# Side-chain substitutions in a minibinder against 6-carboxytetrahydropterin synthase

A loop-rich protein surface poses a double chemical problem: its exposed backbone needs hydrogen-bond partners, while its prolines and aromatic rings offer nonpolar patches to cover. An 85-residue helical minibinder was modelled against such a site on bacterial 6-carboxytetrahydropterin synthase. All structures and outcomes described here were computed, and none was tested experimentally.

Target sequence: MVFKVYIRFVVGSDGQSPREMHGPFTEVEYLREQGLLAPYEEDIVSDIFAKFNQELPCPPWSSSHWPDDAISWFKVTAQYFVSEMYNLVALLNEHGIQVRVLKCDKLFKIFYEDEFQVVALDKRF

Starting binder: MKKELREKIDKMTLTEAEELIDELYSVSEDEEDKKILKKAKKIFEKNADSFANGQPYAKDNVDEDDFDEDDYDKFLDIVLEYLNN

Each round modified the incumbent, the best design so far, and was judged against it. Below, substituted residues belong to the binder and their contact partners to the target; other binder residues are labelled as such.

## Round 1: F44N/A48P

In the third helix, Phe44 lay against Cys58 and Pro60, and Ala48 against Cys58. The pair was expected to hurt binding. Asn44 shifted to Pro60 and Trp61, while Pro48 made only glancing contact. Losing an aromatic surface and straining the helix with proline were both plausible causes.

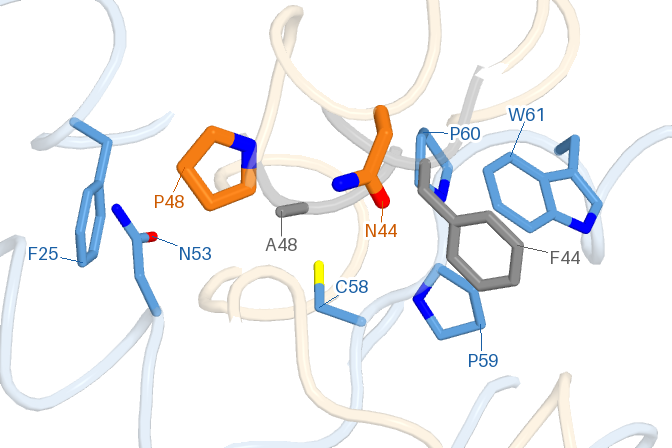
F44N/A48P near target Cys58, Pro60 and Trp61, with old side chains gray, new ones orange and target residues blue. Only one of the repeated predictions is pictured each time, with dashes for its possible hydrogen bonds; the text goes by what most predictions agree on, which may be fewer bonds.

## Round 2: M12Y/D68W

Loop residue Met12 shared a backbone hydrogen bond with Cys58, and Asp68 had no stable partner. The substitutions were expected to make little difference, so the incumbent stayed. Tyr12 kept the backbone bond and Trp68 merely grazed Ser62, suggesting that neither ring found much to bury.

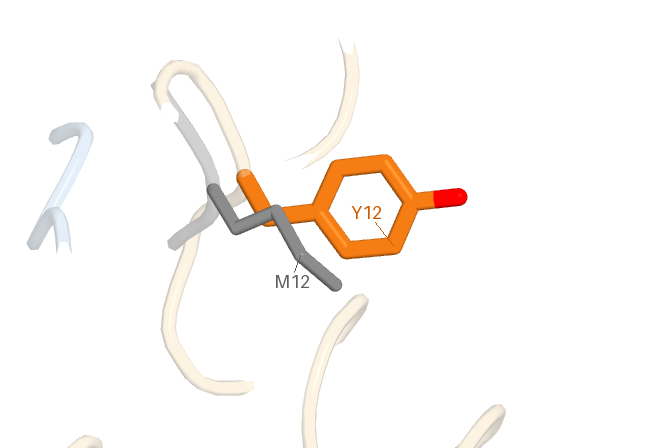
M12Y, with no target residue near enough to be drawn.

## Round 3: D10H/M12V/T15L

Asp10, in the first helix, touched Pro59 and bonded through its backbone to Tyr112. Met12 paired with the Cys58 backbone, and Thr15, in the second helix, bonded to that of Asn53 through both main chain and side chain. Together the changes were expected to hurt. His10 moved onto Trp61 and Val12 kept its bond. Leu15 retained only the main-chain link to Asn53, so the missing hydroxyl may have mattered.

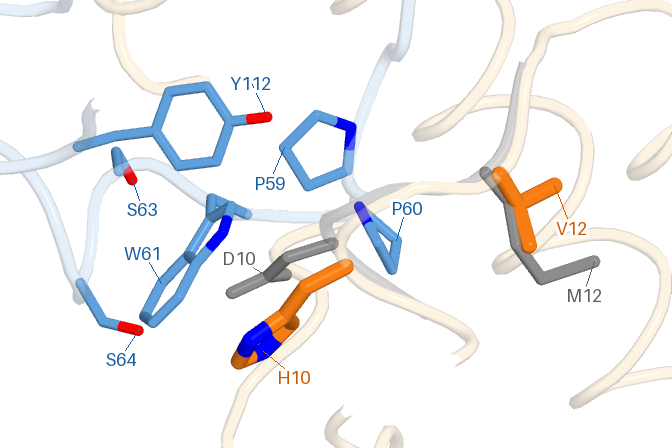
D10H/M12V near target Pro59, Trp61 and Tyr112.

## Round 4: N47S/F51M

In the third helix, Asn47 hydrogen-bonded to the backbone of Cys58 and Pro59, while Phe51 sat among Cys58, Pro59, Trp66, Gln117 and Val119. This combination was expected to help and became the incumbent. Ser47 bonded to the backbone of Pro59 and Trp61, and Met51 nestled against Pro59, Ser72, Tyr112, Gln117 and Val119. A short polar group and a flexible nonpolar chain perhaps fitted the loop better, though their contributions were not separated.

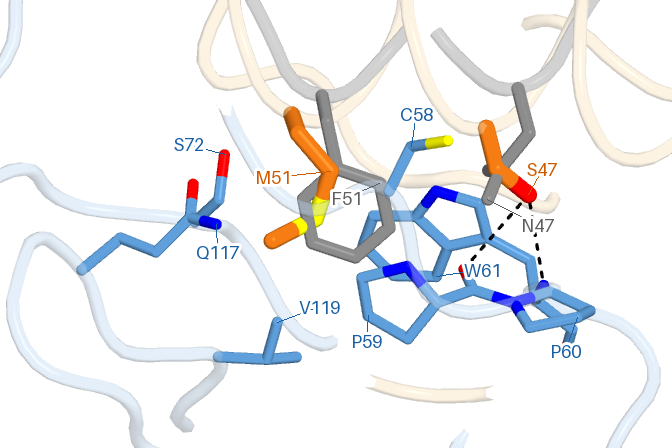
N47S/F51M among target Pro59, Trp61, Ser72, Gln117 and Val119.

## Round 5: T13Q/G54A

Both residues lay in loops: Thr13 bonded to the Gln54 backbone and touched Glu55 and Leu56, and the Gly54 backbone bonded to Arg8. The changes were expected to hurt badly, and no reliable binding mode emerged. Glutamine may have been too long to replace the hydroxyl, or alanine may have disfavored a turn suited to glycine.

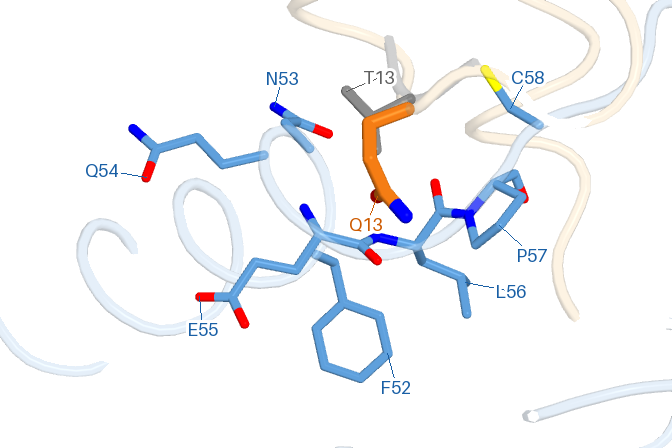
T13Q, overlaid on the earlier pose, beside target Gln54, Glu55 and Leu56.

## Round 6: K11M/M51T

Lys11, in the first helix, rested on Tyr112 and Asp114, and Met51 occupied the pocket between Pro59 and Val119. Replacing both was expected to hurt. Met11 and Thr51 only brushed the target. Threonine was probably too short for the pocket, and methionine offered no positive charge near Asp114.

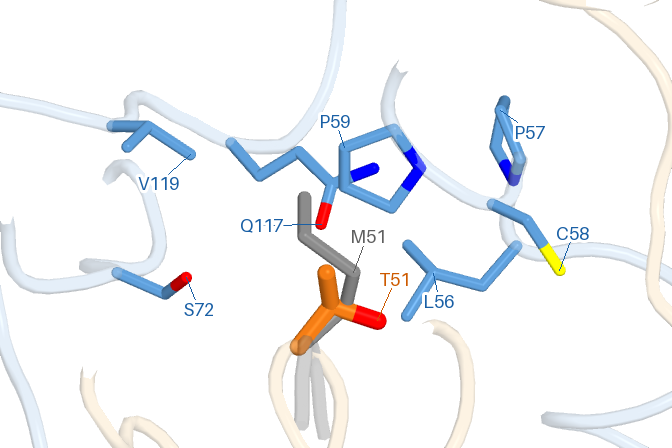
M51T near target Pro59, Ser72, Gln117 and Val119.

## Round 7: K11E/K59H

Lys11 lay against Tyr112 and Asp114, whereas loop residue Lys59 had no lasting contact. The computation indicated that this pair would hurt. His59 gained a hydrogen bond to Asp68, but Glu11 left its former partners, plausibly repelled by acidic Glu113 and Asp114.

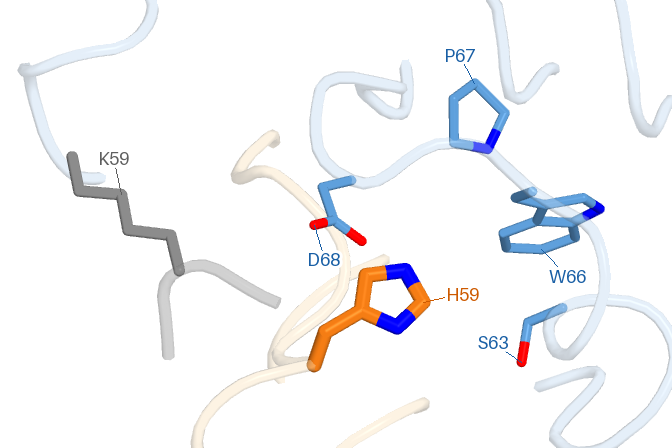
K59H near target Trp66 and Asp68, with the old binder overlaid on the new pose.

## Round 8: K11W/S50V/M51F

Lys11 touched Tyr112 and Asp114, the backbone of helical Ser50 bonded to Ser72, and Met51 filled its pocket. These substitutions were expected to hurt. Trp11 still touched Asp114, Val50 kept its bond, and Phe51 packed extensively, although its own backbone bond to Ser72 disappeared. The contacts offered no clear explanation.

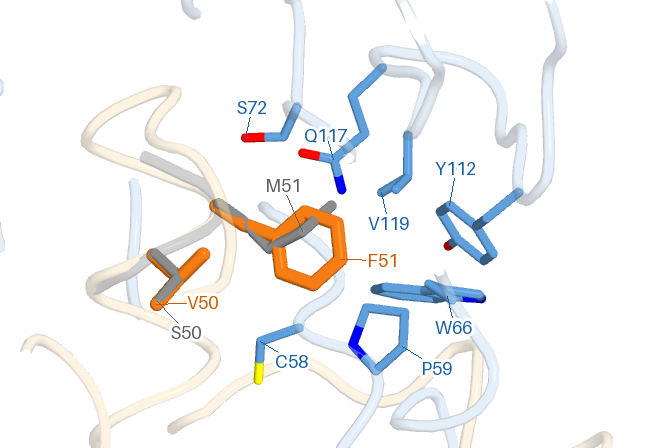
S50V/M51F among target Pro59, Trp66, Ser72 and Val119.

## Round 9: I43A/F44K/A52V

Along the third helix, Ile43 and Phe44 covered Pro60, and Ala52 met Phe25. The trio was expected to hurt. Val52 additionally reached Phe52 and Lys44 bonded to the Cys58 backbone, but positions 43 and 44 both left Pro60. That lost nonpolar packing may have outweighed the gains.

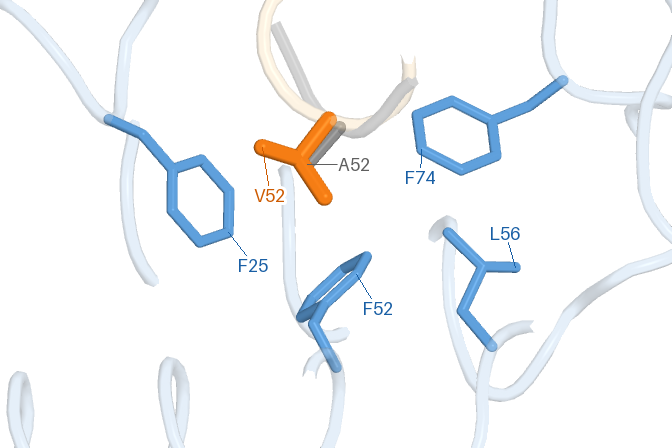
A52V beside target Phe25, Phe52, Leu56 and Phe74.

## Round 10: S47N/M51K/Y57K

Ser47 bonded to the backbone of Pro59 and Trp61, Met51 sat in its pocket, and loop residue Tyr57 leaned on Trp61. Predicted binding was hurt by the set. Asn47 lost the Trp61 bond, Lys57 moved to Trp66 and Asp68, and Lys51 kept only its backbone bond to Ser72. A charged group probably suited the largely nonpolar pocket poorly.

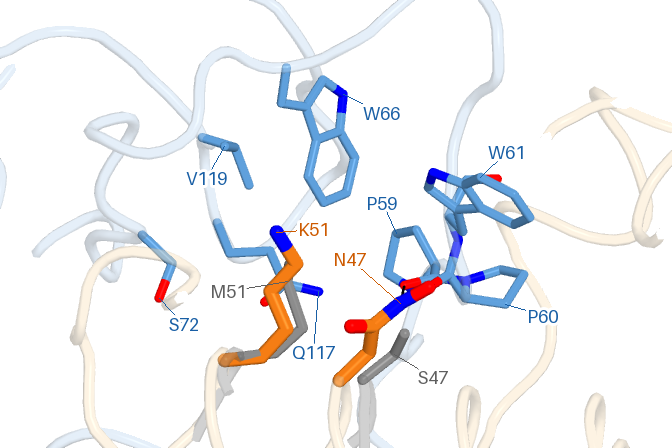
S47N/M51K near target Pro59, Trp61, Ser72 and Val119.

## Round 11: K11R/T13S/P56R

Lys11 contacted Tyr112 and Asp114, Thr13 bonded to the Gln54 backbone, and loop residue Pro56 touched Ile71. The three were expected to help, and all passed into the new incumbent. Arg11 bonded to the Glu113 backbone, and Ser13 preserved the Gln54 bond. Arg56 bonded to the Asp68 backbone and lay against Asp68 and Asp69, albeit near like-charged Arg19. Arginines beside acidic patches offered a likely explanation, but no substitution was tested alone.

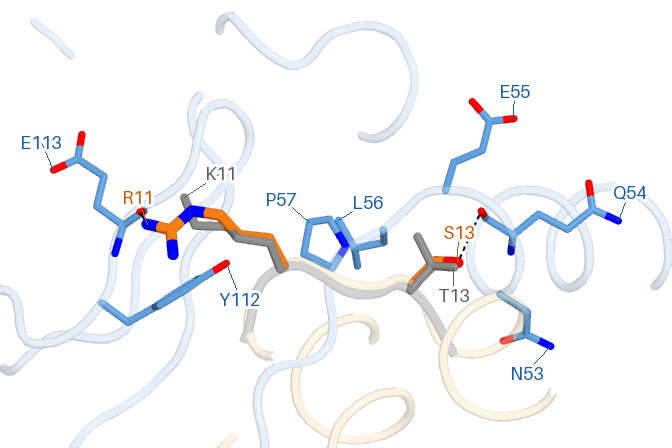
K11R/T13S near target Gln54, Glu55, Tyr112 and Glu113.

## Round 12: F44I/F67T

Phe44 spanned Cys58 and Pro60, and the backbone of loop residue Phe67 bonded to Ser62. Exchanging these aromatics was expected to hurt severely. Ile44 reached only Pro60, and Thr67 had no consistent partner. The rings may have supported the binder's own fold as well as the interface.

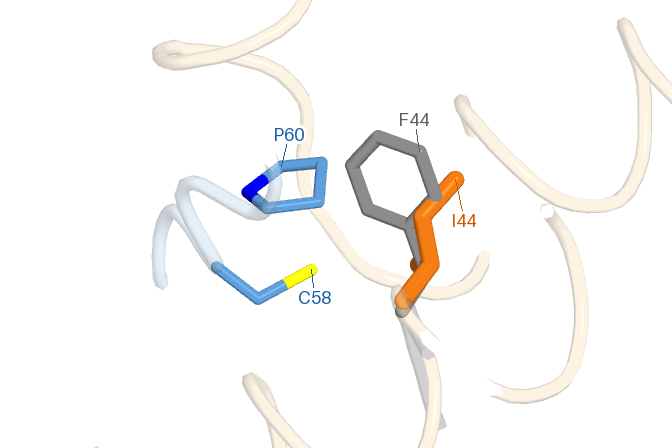
F44I beside target Cys58 and Pro60.

## Round 13: T15V/M51K

Thr15 offered its hydroxyl to the Asn53 backbone, and Met51 now also touched Trp61 from its pocket. The variant was expected to hurt binding greatly. Val15, similar in shape, lacked the hydroxyl bond, and Lys51 retained only Pro59 and Gln117. Both a polar anchor and nonpolar packing appeared to suffer.

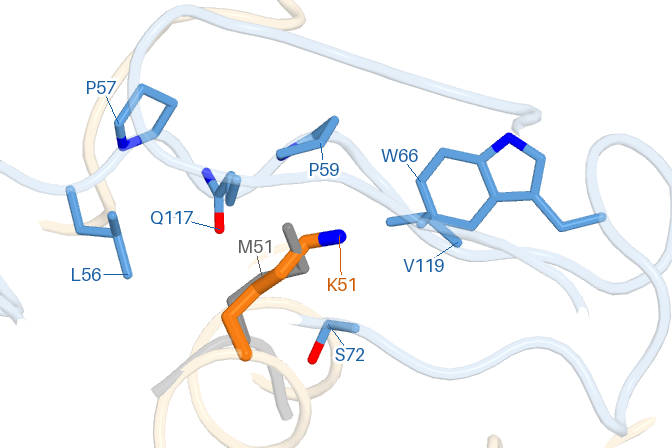
M51K near target Pro59, Ser72, Gln117 and Val119.

## Round 14: R11I/S13I/E69D

Arg11 and Ser13 bonded to the backbone of Glu113 and Gln54, respectively, and Glu69, in the fourth helix, touched His65. These changes were expected to hurt sharply, with the binder no longer placed convincingly. Isoleucine side chains cannot make either hydrogen bond, a possible cause.

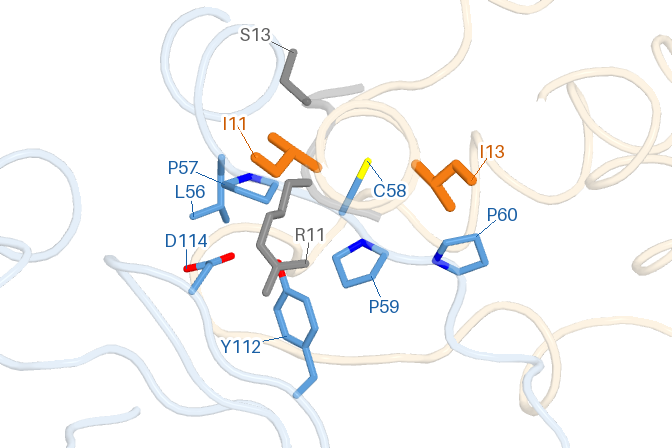
R11I/S13I, overlaid on the earlier pose, near target Leu56, Tyr112 and Asp114.

## Round 15: S13M/M51I/R56Y

Ser13 bonded to the Gln54 backbone, Met51 filled the pocket, and Arg56 lay on Asp68 and Asp69. Their replacement was expected to hurt. Met13 spread along Gln54 to Pro57 without a hydrogen bond, Ile51 lost Tyr112 and Val119, and Tyr56 lost Asp68. Broader packing at position 13 apparently did not compensate.

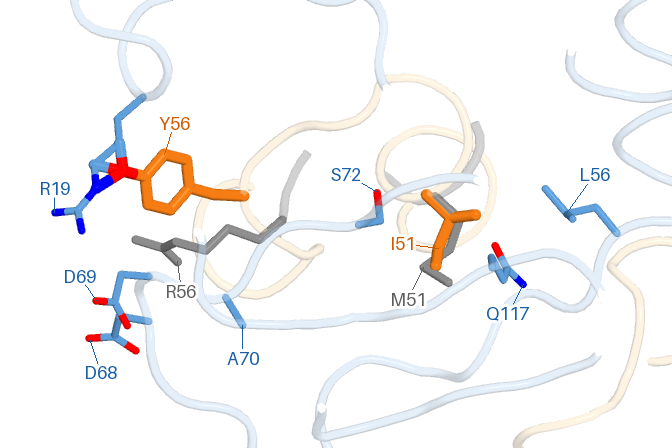
M51I/R56Y near target Arg19, Asp69, Ser72 and Gln117.

## Round 16: S13Y/N53T/G54Q

Ser13 bonded to the Gln54 backbone and Gly54 to Arg8, while Asn53, ending the third helix, hydrogen-bonded to Phe25 and Thr26. The set was expected to hurt heavily and yielded no trustworthy complex. Disturbing polar anchors in separate parts of the site at once may have been responsible.

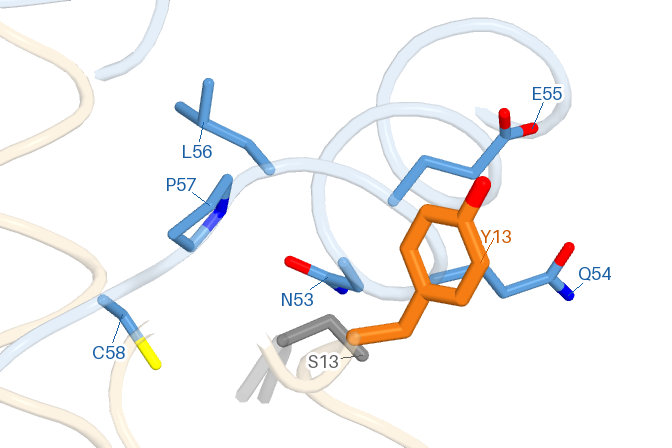
S13Y, overlaid on the earlier pose, beside target Gln54, Glu55 and Leu56.

## Round 17: D10E/F44L

Asp10 rested on Pro59, and Phe44 on Cys58 and Pro60. This chemically conservative pair was expected to hurt badly. Glu10 only skimmed the loop and Leu44 kept just Cys58, while binder Ile43, Ser47 and Ala48 also lost packing. The fit around this loop seemed sensitive to exact shape.

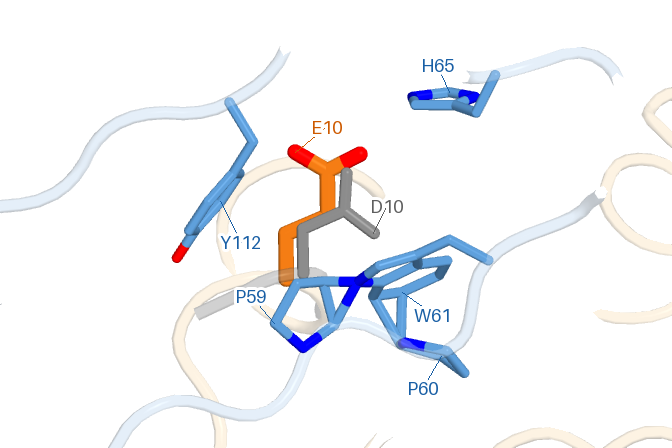
D10E near target Pro59, Pro60 and Tyr112.

## Round 18: D10A/Q55N/F67M

Asp10 touched Pro59, loop residue Gln55 bonded to the Met21 backbone and touched His22, and Phe67 bonded to Ser62. Here the expected effect was to hurt. Ala10 and Met67 made marginal contact, and Asn55 kept His22 but was probably too short to reach Met21.

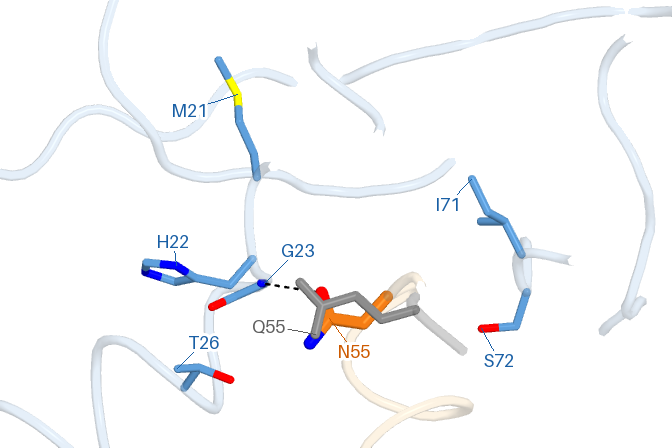
Q55N beside target Met21, His22 and Gly23.

## Round 19: D10V/S13E/Y72I

Asp10 lay on Pro59, Ser13 bonded to the Gln54 backbone, and Tyr72, in the fourth helix, lay on Pro60. The substitutions were expected to hurt severely, leaving no credible docked structure. Glu13 would lack a hydroxyl and sit near acidic Glu55, although the other changes could also have contributed.

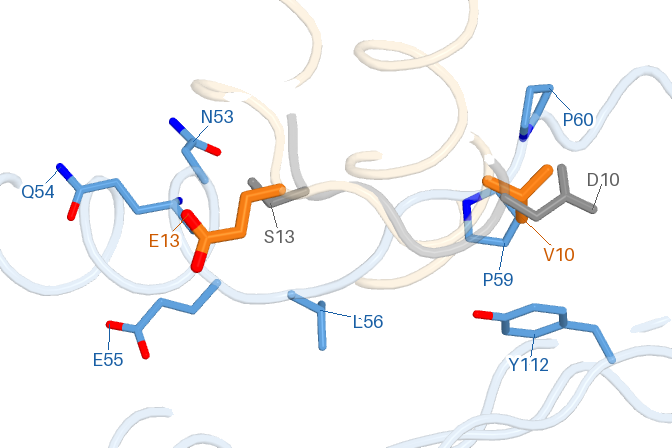
D10V/S13E, overlaid on the earlier pose, near target Gln54, Glu55 and Pro59.

## The resulting design and the site's preferences

The best design came from round 11 and carried K11R/T13S/N47S/F51M/P56R. It was predicted to bind far better than the starting design, with a confidently modelled interface.

Final binder: MKKELREKIDRMSLTEAEELIDELYSVSEDEEDKKILKKAKKIFEKSADSMANGQRYAKDNVDEDDFDEDDYDKFLDIVLEYLNN

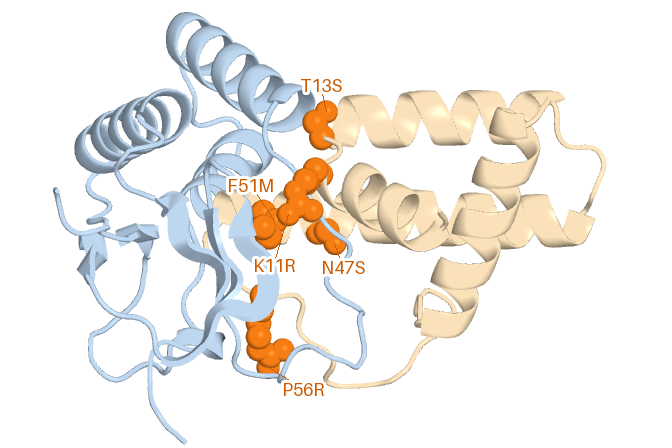
The final complex, with the target pale blue, the binder pale orange and side chains that differ from the start as orange spheres.

The predictions favored small hydroxyl side chains facing the target's exposed backbone: serine or threonine at binder position 13, threonine at 15 and serine at 47. They favored binder Met51 in the pocket lined by target Pro59, Tyr112, Gln117 and Val119, and binder Ile43, Phe44 and Tyr72 over target Pro60. Arginines at binder positions 11 and 56 appeared to suit the acidic patches at target Glu113 and Asp68. Binder Asp10, Asn53, Gly54, Gln55 and Phe67 were best retained, whereas position 12 bonded through its backbone and tolerated tyrosine.

The predictions disfavored larger residues at binder position 13, loss of the hydroxyl at 15, loss of the ring at 44, loss of positive charge at 11, lysine or β-branched residues at 51, and proline at 48. Because substitutions were always made in groups, each of these preferences remained an inference.